# Computed side-chain swaps at the interface between a three-stranded minibinder and a *Bordetella pertussis* sulfurtransferase

## The target and its site

The target was a sulfurtransferase from *Bordetella pertussis*, possibly one domain of the full protein. Enzymes of this family move sulfur between molecules.

Target sequence: MTMTLISAADLTARLDAGGVRVFDVRHDLADHAAGRRAYEQGHIAGARYLDHEAELAALRWMGHERVAVLDGGWQAWTAAGLPTE

The binder was a 63-residue minibinder.

Starting design: SPTMRVDLKSPDALIQLIIAARSIGLDELRRYLKRGESTFEVDLRNPKASADGLFFVEEISSN

Predicted starting complex, target first:
Amino acid sequence: MTMTLISAADLTARLDAGGVRVFDVRHDLADHAAGRRAYEQGHIAGARYLDHEAELAALRWMGHERVAVLDGGWQAWTAAGLPTE
Amino acid sequence: SPTMRVDLKSPDALIQLIIAARSIGLDELRRYLKRGESTFEVDLRNPKASADGLFFVEEISSN
């Protein structure tokens, strides 16, 4: 996995193979609950929602050479018809 | 003016990426990431309100 961007197609293949963890970090500055509501309405299958401050602090110890951003985000995932929960 | 340094080789890179993405949005972050630089500075003065796109992926041990 590259350190920067992963396509929806590559992410679904990695999820099928195992060995990746997905974090939903959708956020709205005008409504701090909007991200969690969006997660509850639908998210990438297996994704966990990260609350802002406490959960970000817990992530400090993770190695980051193995982290990527989903290229195209929620829109690309849903447009491709990929699994959601 | 406030800026934040993102260092993709830092142990804090995931946190920095999440803060950057929430501040400048996925589209602007994507532009930085496509440059291929391991370090860049993000301007935090004009944060974007965006709820609709942001997922991070961490590779973990296969077992």

Complexes and binding changes alike were judged by a structure prediction model; nothing was measured in the lab.

The site is largely greasy. Two target strands, around Val20–Asp24 and Val67–Leu70, supply Val, Phe and Leu side chains, and Leu5, Leu56, Leu59 and Met62 add to them. Charge sits around this surface at Arg14, Arg21, Arg66, Asp28 and Asp71. In the starting design, binder residues 55–59 formed a strand that paired by backbone with both target strands, while two binder helices covered the neighbouring greasy patches. Each round below tested its swaps together on the current lead.

## Helix 1, helix 2 and the start of the binder strand

The first round combined I15V and F55W. Binder Ile15 packed on the target's Leu56, Leu59 and Arg60. Binder Phe55 paired with Leu70 and packed among Val22, Asp24, Arg26, Ile44, Ala47 and Trp74. The pair is predicted to be harmless, with no clear change in binding, and the starting design remained the current lead. Val15 kept its contacts, and Trp55 added His43 and Gly73. One large aromatic had replaced another, which may be why little changed.

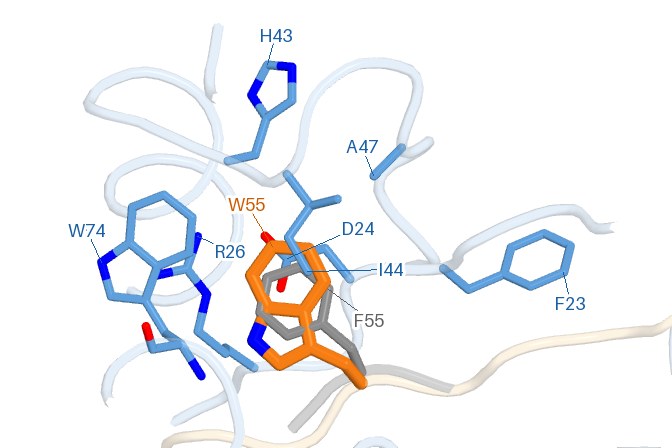
F55W on the binder, with the old side chain gray, the new one orange and target residues including Asp24, Arg26, Ile44 and Trp74 blue. The close-ups each come from a single predicted structure, whose polar contacts are dashed; the description keeps to bonds found in a majority of the models.

The next round paired L33I with F55M. Binder Leu33 lay on the target's Thr4, Leu5 and Val69, and Phe55 was as described above. Together the swaps are predicted to strengthen binding, and both were carried forward. Ile33 gained Met3, while Met55 kept its pairing with Leu70 and its packing on Asp24, Arg26, Ile44 and Trp74. A slimmer, still greasy side chain probably suits this pocket, though the two swaps were not separated.

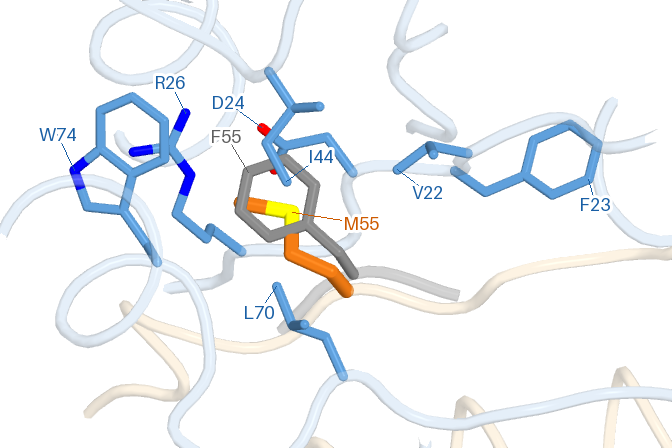
F55M on the binder, near the target's Asp24, Arg26, Ile44, Leu70 and Trp74.

## The outer strand positions and the Asp28 loop

I33L was then tried with E59V. Ile33 touched the target's Met3, Thr4, Leu5 and Val69; binder Glu59 formed salt bridges with Arg14 and Arg66 and paired with Arg66. The double swap is predicted to weaken binding, so the current lead stood. Leu33 lost Met3 and Val69, and Val59 kept its pairing but gave up both salt bridges. Either loss could have contributed.

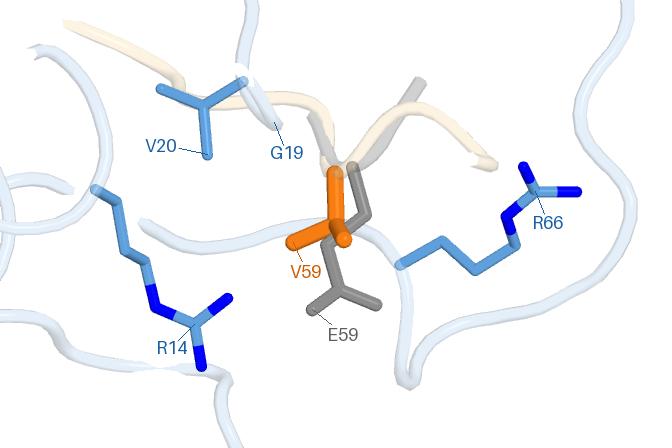
E59V on the binder, near the target's Arg14 and Arg66.

L26A and E58Y followed. Binder Leu26 packed on the target's Gly72. Binder Glu58 paired with Arg21, packed on Phe23 and His64, and hydrogen-bonded to His64. This version is expected to be a weaker binder, and it was set aside. Ala26 had no steady contact; Tyr58 stayed paired and spread over Arg21, Phe23, Met62, His64 and Val67. The wider packing perhaps did not repay the loss of a negative charge beside Arg21.

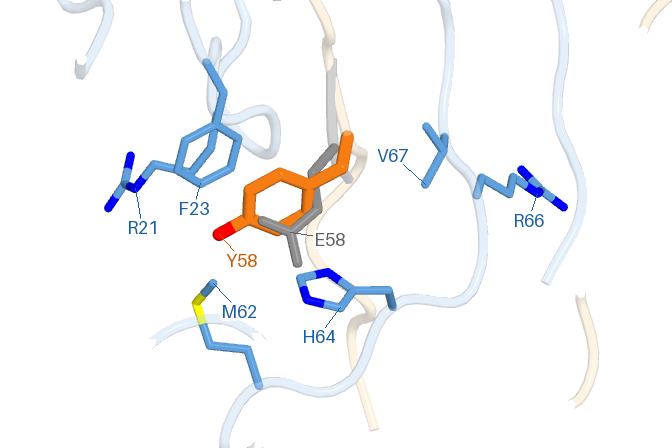
E58Y on the binder, near the target's Arg21, Phe23, Met62 and His64.

A triple swap came next: I18K + D52R + E59V. Binder Ile18 packed on the target's Val25 and Leu56, Asp52 made only slight contact with Arg26, His27 and Trp74, and Glu59 again held Arg14 and Arg66. The combination is predicted to be helpful, and all three swaps joined the current lead. Lys18 moved onto His27, Arg52 formed a salt bridge with Asp28, and Val59 kept only its pairing with Arg66. The new pair of opposite charges at Asp28 is a likely contributor. Losing Glu59's salt bridges was evidently tolerable in this company.

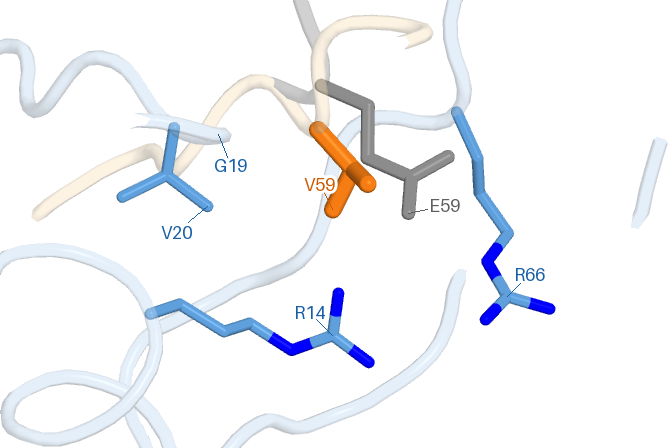
E59V on the binder, near the target's Arg14, Gly19, Val20 and Arg66.

## The middle of the strand and the tail

A49M was joined with F56L. Binder Ala49 paired with the target's Leu29. Binder Phe56 paired with Phe23 and packed on Val25, Leu56, Val67 and Val69. The result is predicted to be harmful, and the current lead was kept. Met49 added packing on Leu29, but the new Leu56 touched only Val25 besides its pairing. The smaller side chain probably filled this greasy area less well.

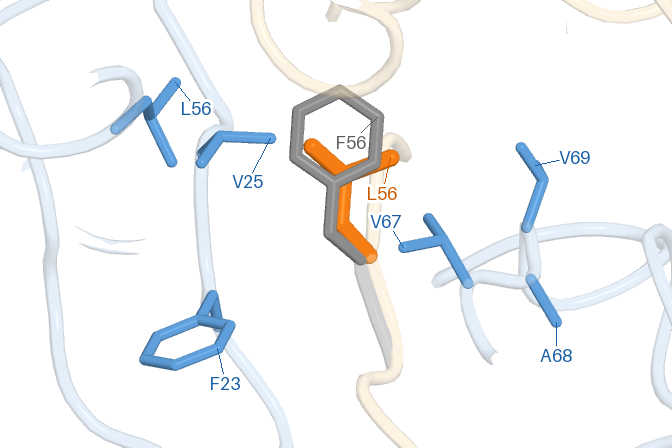
F56L on the binder, near the target's Phe23, Val25, Leu56, Val67 and Val69.

Position 56 was changed again in I15F + F56R. Ile15 now packed on the target's Glu53 and Leu56, and Phe56 had the contacts just listed. Binding is predicted to weaken greatly, leaving the current lead in place. The model could not settle on a reliable placement for either new side chain, so no new contacts can be read. Arginine's charge is a poor match for the greasy surroundings of Phe56, which may explain part of the loss.

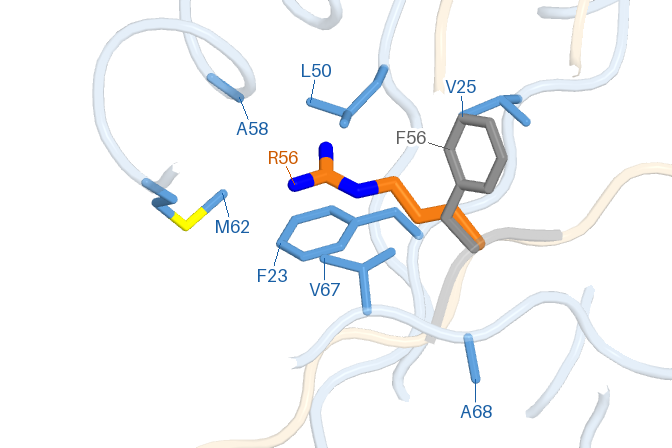
F56R on the binder, near the target's Phe23, Val25, Met62 and Val67.

S50N and I60F were tested together. Binder Ser50 packed on the target's Asp28, and binder Ile60 paired with Gly19 while packing on Gly19, Val20 and Arg21. This pair, too, is expected to be a weaker binder and was not adopted. Phe60 kept every contact of Ile60, whereas Asn50 lost its steady hold on Asp28. Nearby, Ala49 no longer paired with Leu29. Disturbance of this loop may have mattered more than the change at 60.

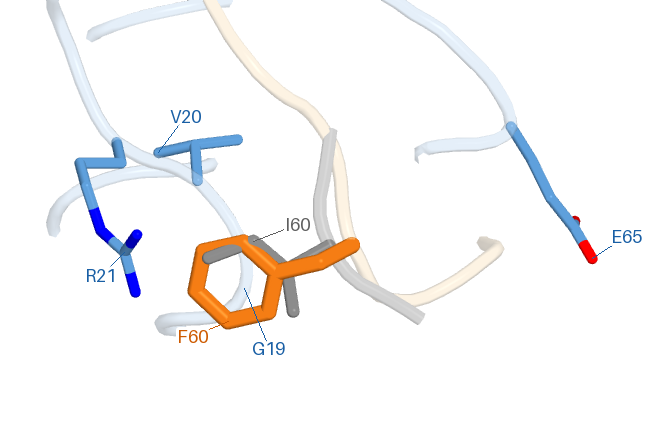
I60F on the binder, near the target's Gly19, Val20 and Arg21.

## Helix positions facing His27 and Asp71

R22V was combined with R30Y. Binder Arg22 hydrogen-bonded to the target's His27 and packed on His27 and Leu29; binder Arg30 formed a salt bridge with Asp71. Together they are predicted to strengthen binding, and both entered the current lead. Val22 kept only His27. Tyr30 packed on Leu5, Val69 and Gly72, and its side chain hydrogen-bonded to the backbone of Gly73. Binder Lys34 took over the salt bridge with Asp71. Tyrosine's mix of greasy ring and polar end plausibly suits this spot.

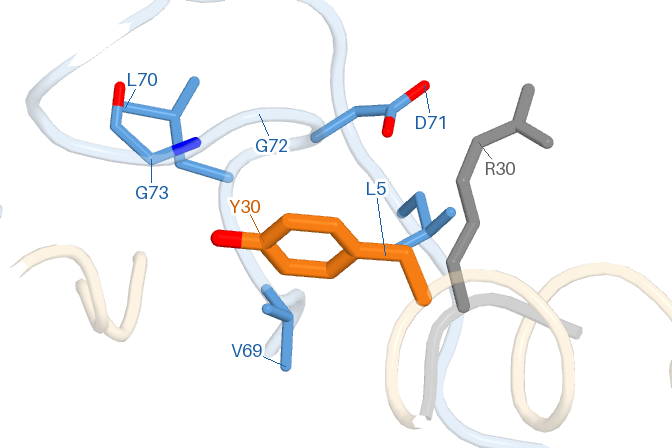
R30Y on the binder, near the target's Leu5, Val69, Asp71, Gly72 and Gly73.

Y30R + R52D reversed two adopted swaps. Tyr30 had the contacts just given, and Arg52 held Asp28 through a salt bridge, with a backbone hydrogen bond to the target's Gln75. The reversal is predicted to be harmful, so Tyr30 and Arg52 stayed. Arg30 regained Asp71, but Lys34 lost it, and Asp52 made only faint contact with Arg26 and His27. An acid near Asp28 offers no charge attraction, a likely part of the cost.

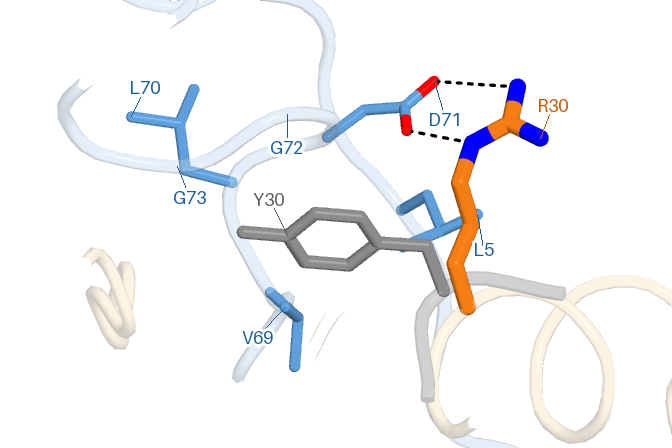
Y30R on the binder, near the target's Leu5, Val69, Asp71 and Gly73.

## Position 55, its neighbours and the turn at Gly53

I33L returned, now beside M55L. Ile33 packed on the target's Thr4, Leu5 and Val69; Met55 paired with Leu70 and packed on Asp24, Arg26, Ile44, Leu70 and Trp74. The double swap is expected to be a much weaker binder, and neither was kept. Leu33 lost Thr4, while Leu55 lost Arg26, gained Gly73 and stayed paired. These modest shifts do not account for so large a drop.

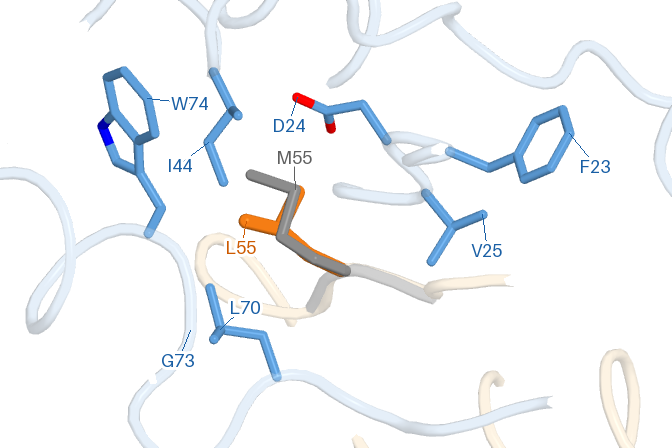
M55L on the binder, near the target's Asp24, Ile44, Leu70, Gly73 and Trp74.

The next trio was K34R + E37D + G53S. Binder Lys34 packed on the target's Leu5 and held Asp71, Glu37 had no steady contact, and Gly53 paired with Trp74. The trio is predicted to weaken binding, and the current lead was unchanged. Arg34 repeated the contacts of Lys34, and Asp37 still touched nothing. Ser53 even added packing on Gly73 and Trp74 and a side-chain hydrogen bond to the backbone of Gln75. The contacts at the swapped positions leave the result unexplained.

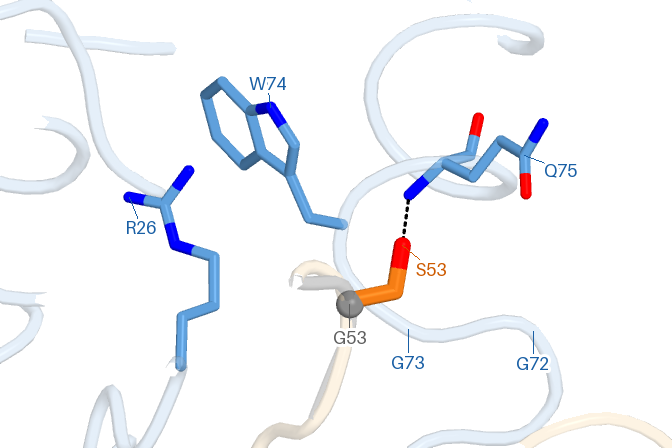
G53S on the binder, near the target's Gly73, Trp74 and Gln75.

L54I was tried with M55L. Binder Leu54 paired with the target's Val25 and Arg26 and packed on Val25; Met55 was unchanged from before. A large loss of binding is predicted, and the current lead held. Neither new side chain was placed reliably, so the contacts cannot show which one mattered.

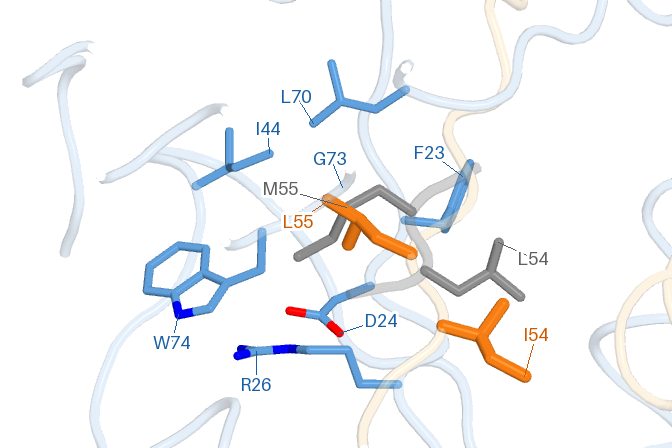
L54I and M55L on the binder, near the target's Asp24, Arg26, Ile44, Leu70 and Trp74.

## The helix faces and the strand together

Three swaps, Y30W + A51L + E58V, were made at once. Tyr30 covered the target's Leu5, Val69 and Gly72 and reached Gly73's backbone; binder Ala51 paired with His27; Glu58 paired with Arg21, formed a salt bridge with it, and packed on Phe23 and Met62. The set is predicted to be severely harmful and was dropped. No new side chain had a trustworthy position. Valine cannot replace Glu58's charge opposite Arg21, one possible cause among three swaps.

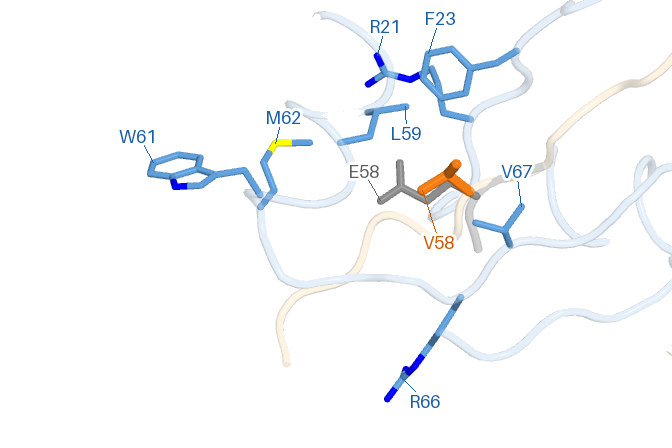
E58V on the binder, near the target's Arg21, Phe23 and Met62.

L14K was paired with G53H. Binder Leu14 packed on the target's Met3, Leu59, His64 and Val67, and Gly53 paired with Trp74. This design is expected to be a far weaker binder, so both original residues remained. Again the new side chains could not be placed with confidence. Putting a charged lysine in Leu14's mostly greasy setting is a plausible problem.

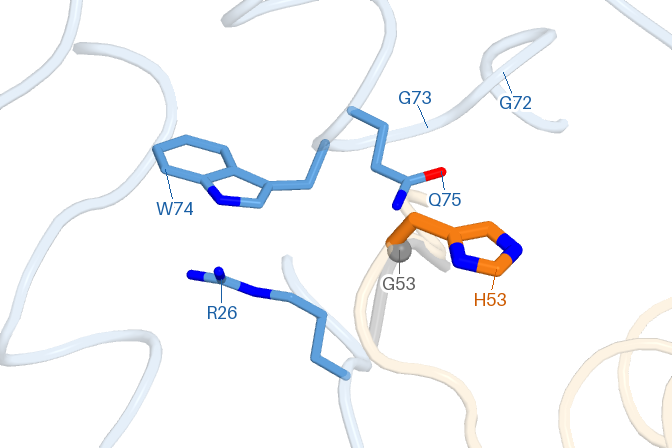
G53H on the binder, near the target's Gly73, Trp74 and Gln75.

K9S and E58P came together. Binder Lys9 only brushed the target's Met1 and Thr2, while Glu58 had the Arg21 pairing and salt bridge described above. Binding is predicted to fall sharply, and the current lead survived. Ser9 still grazed Met1. Pro58 packed on Phe23 and Leu59 but lost both links to Arg21, and binder Ile60 lost its pairing with Gly19. Proline is generally ill suited to a paired strand, which probably contributed.

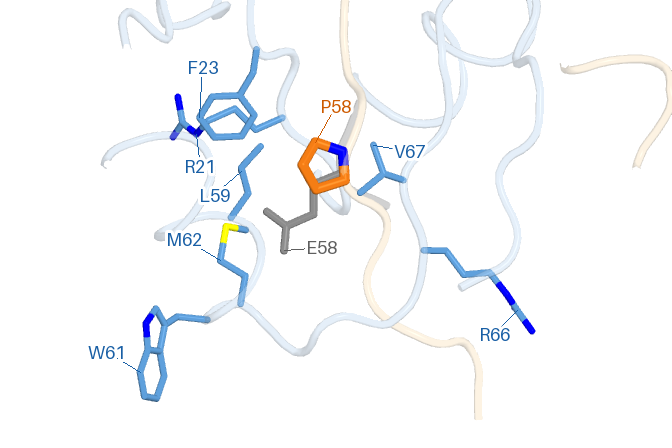
E58P on the binder, near the target's Arg21, Phe23, Leu59 and Met62.

A13Q and L54F were the swaps in another round. Binder Ala13 had no steady contact, and Leu54 paired with the target's Val25 and Arg26 while packing on Val25. The pair is predicted to weaken binding, and it was not carried forward. Gln13 made only faint contacts, and Phe54 added Val69. Meanwhile binder Phe56 lost Val69, Leu14 lost Val67 and Leu17 lost Met3. The bulkier side chains may have disturbed these neighbours.

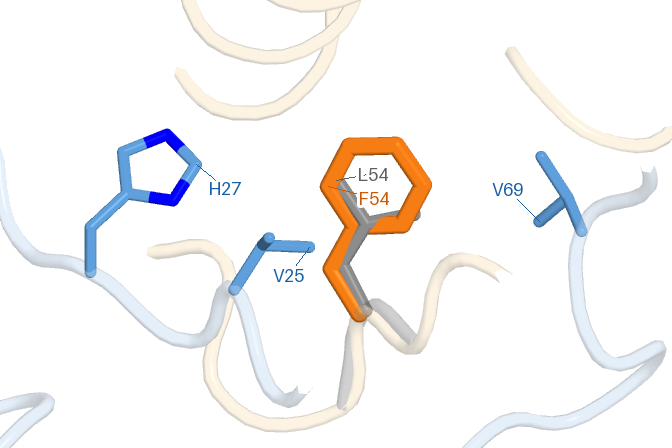
L54F on the binder, near the target's Val25, His27 and Val69.

## The final complex

The overall best design was the lead set by R22V + R30Y. It carried I18K, R22V, R30Y, L33I, D52R, F55M and E59V, and is predicted to bind far more strongly than the starting design.

Final design: SPTMRVDLKSPDALIQLKIAAVSIGLDELYRYIKRGESTFEVDLRNPKASARGLMFVEVISSN

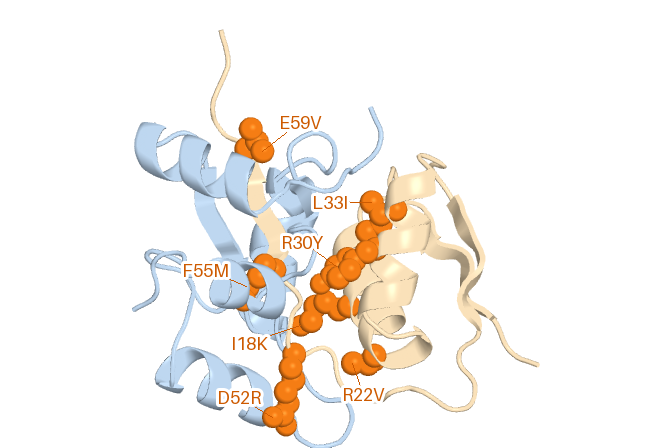
The whole final complex, with the target pale blue, the binder pale orange and the side chains that differ from the start shown as orange spheres.

## What this target wants from a binder

Every round changed at least two residues, so these lessons describe what the predictions favor, not proven single effects.

The binder strand carried the centre of the interface. At 56, the predictions favor Phe over Leu or Arg against the target's Val25 and Val69. At 55, Met came with a gain and Leu with large losses, although contacts alone do not explain the difference. At 58, Glu is favored opposite Arg21; Tyr, Val and Pro all came with losses. Position 59 looks more forgiving, since Val there appeared in both a weaker and a stronger combination.

On the helices, greasy Leu14 suits Met3, Leu59 and Val67, and Ile33 suits Leu5 and Val69. Tyr30 is favored beside Leu5 and Gly73, with Lys34 answering Asp71. In the loop, Arg52 offers a positive charge to Asp28, while Gly53 and Leu54 are best left alone on present evidence.

The predictions advise against charge at positions 14 and 56, an acid at 52 and proline at 58. They also caution against judging a swap by its contact list: Ser53 and Phe54 both gained contacts in combinations predicted to bind less well.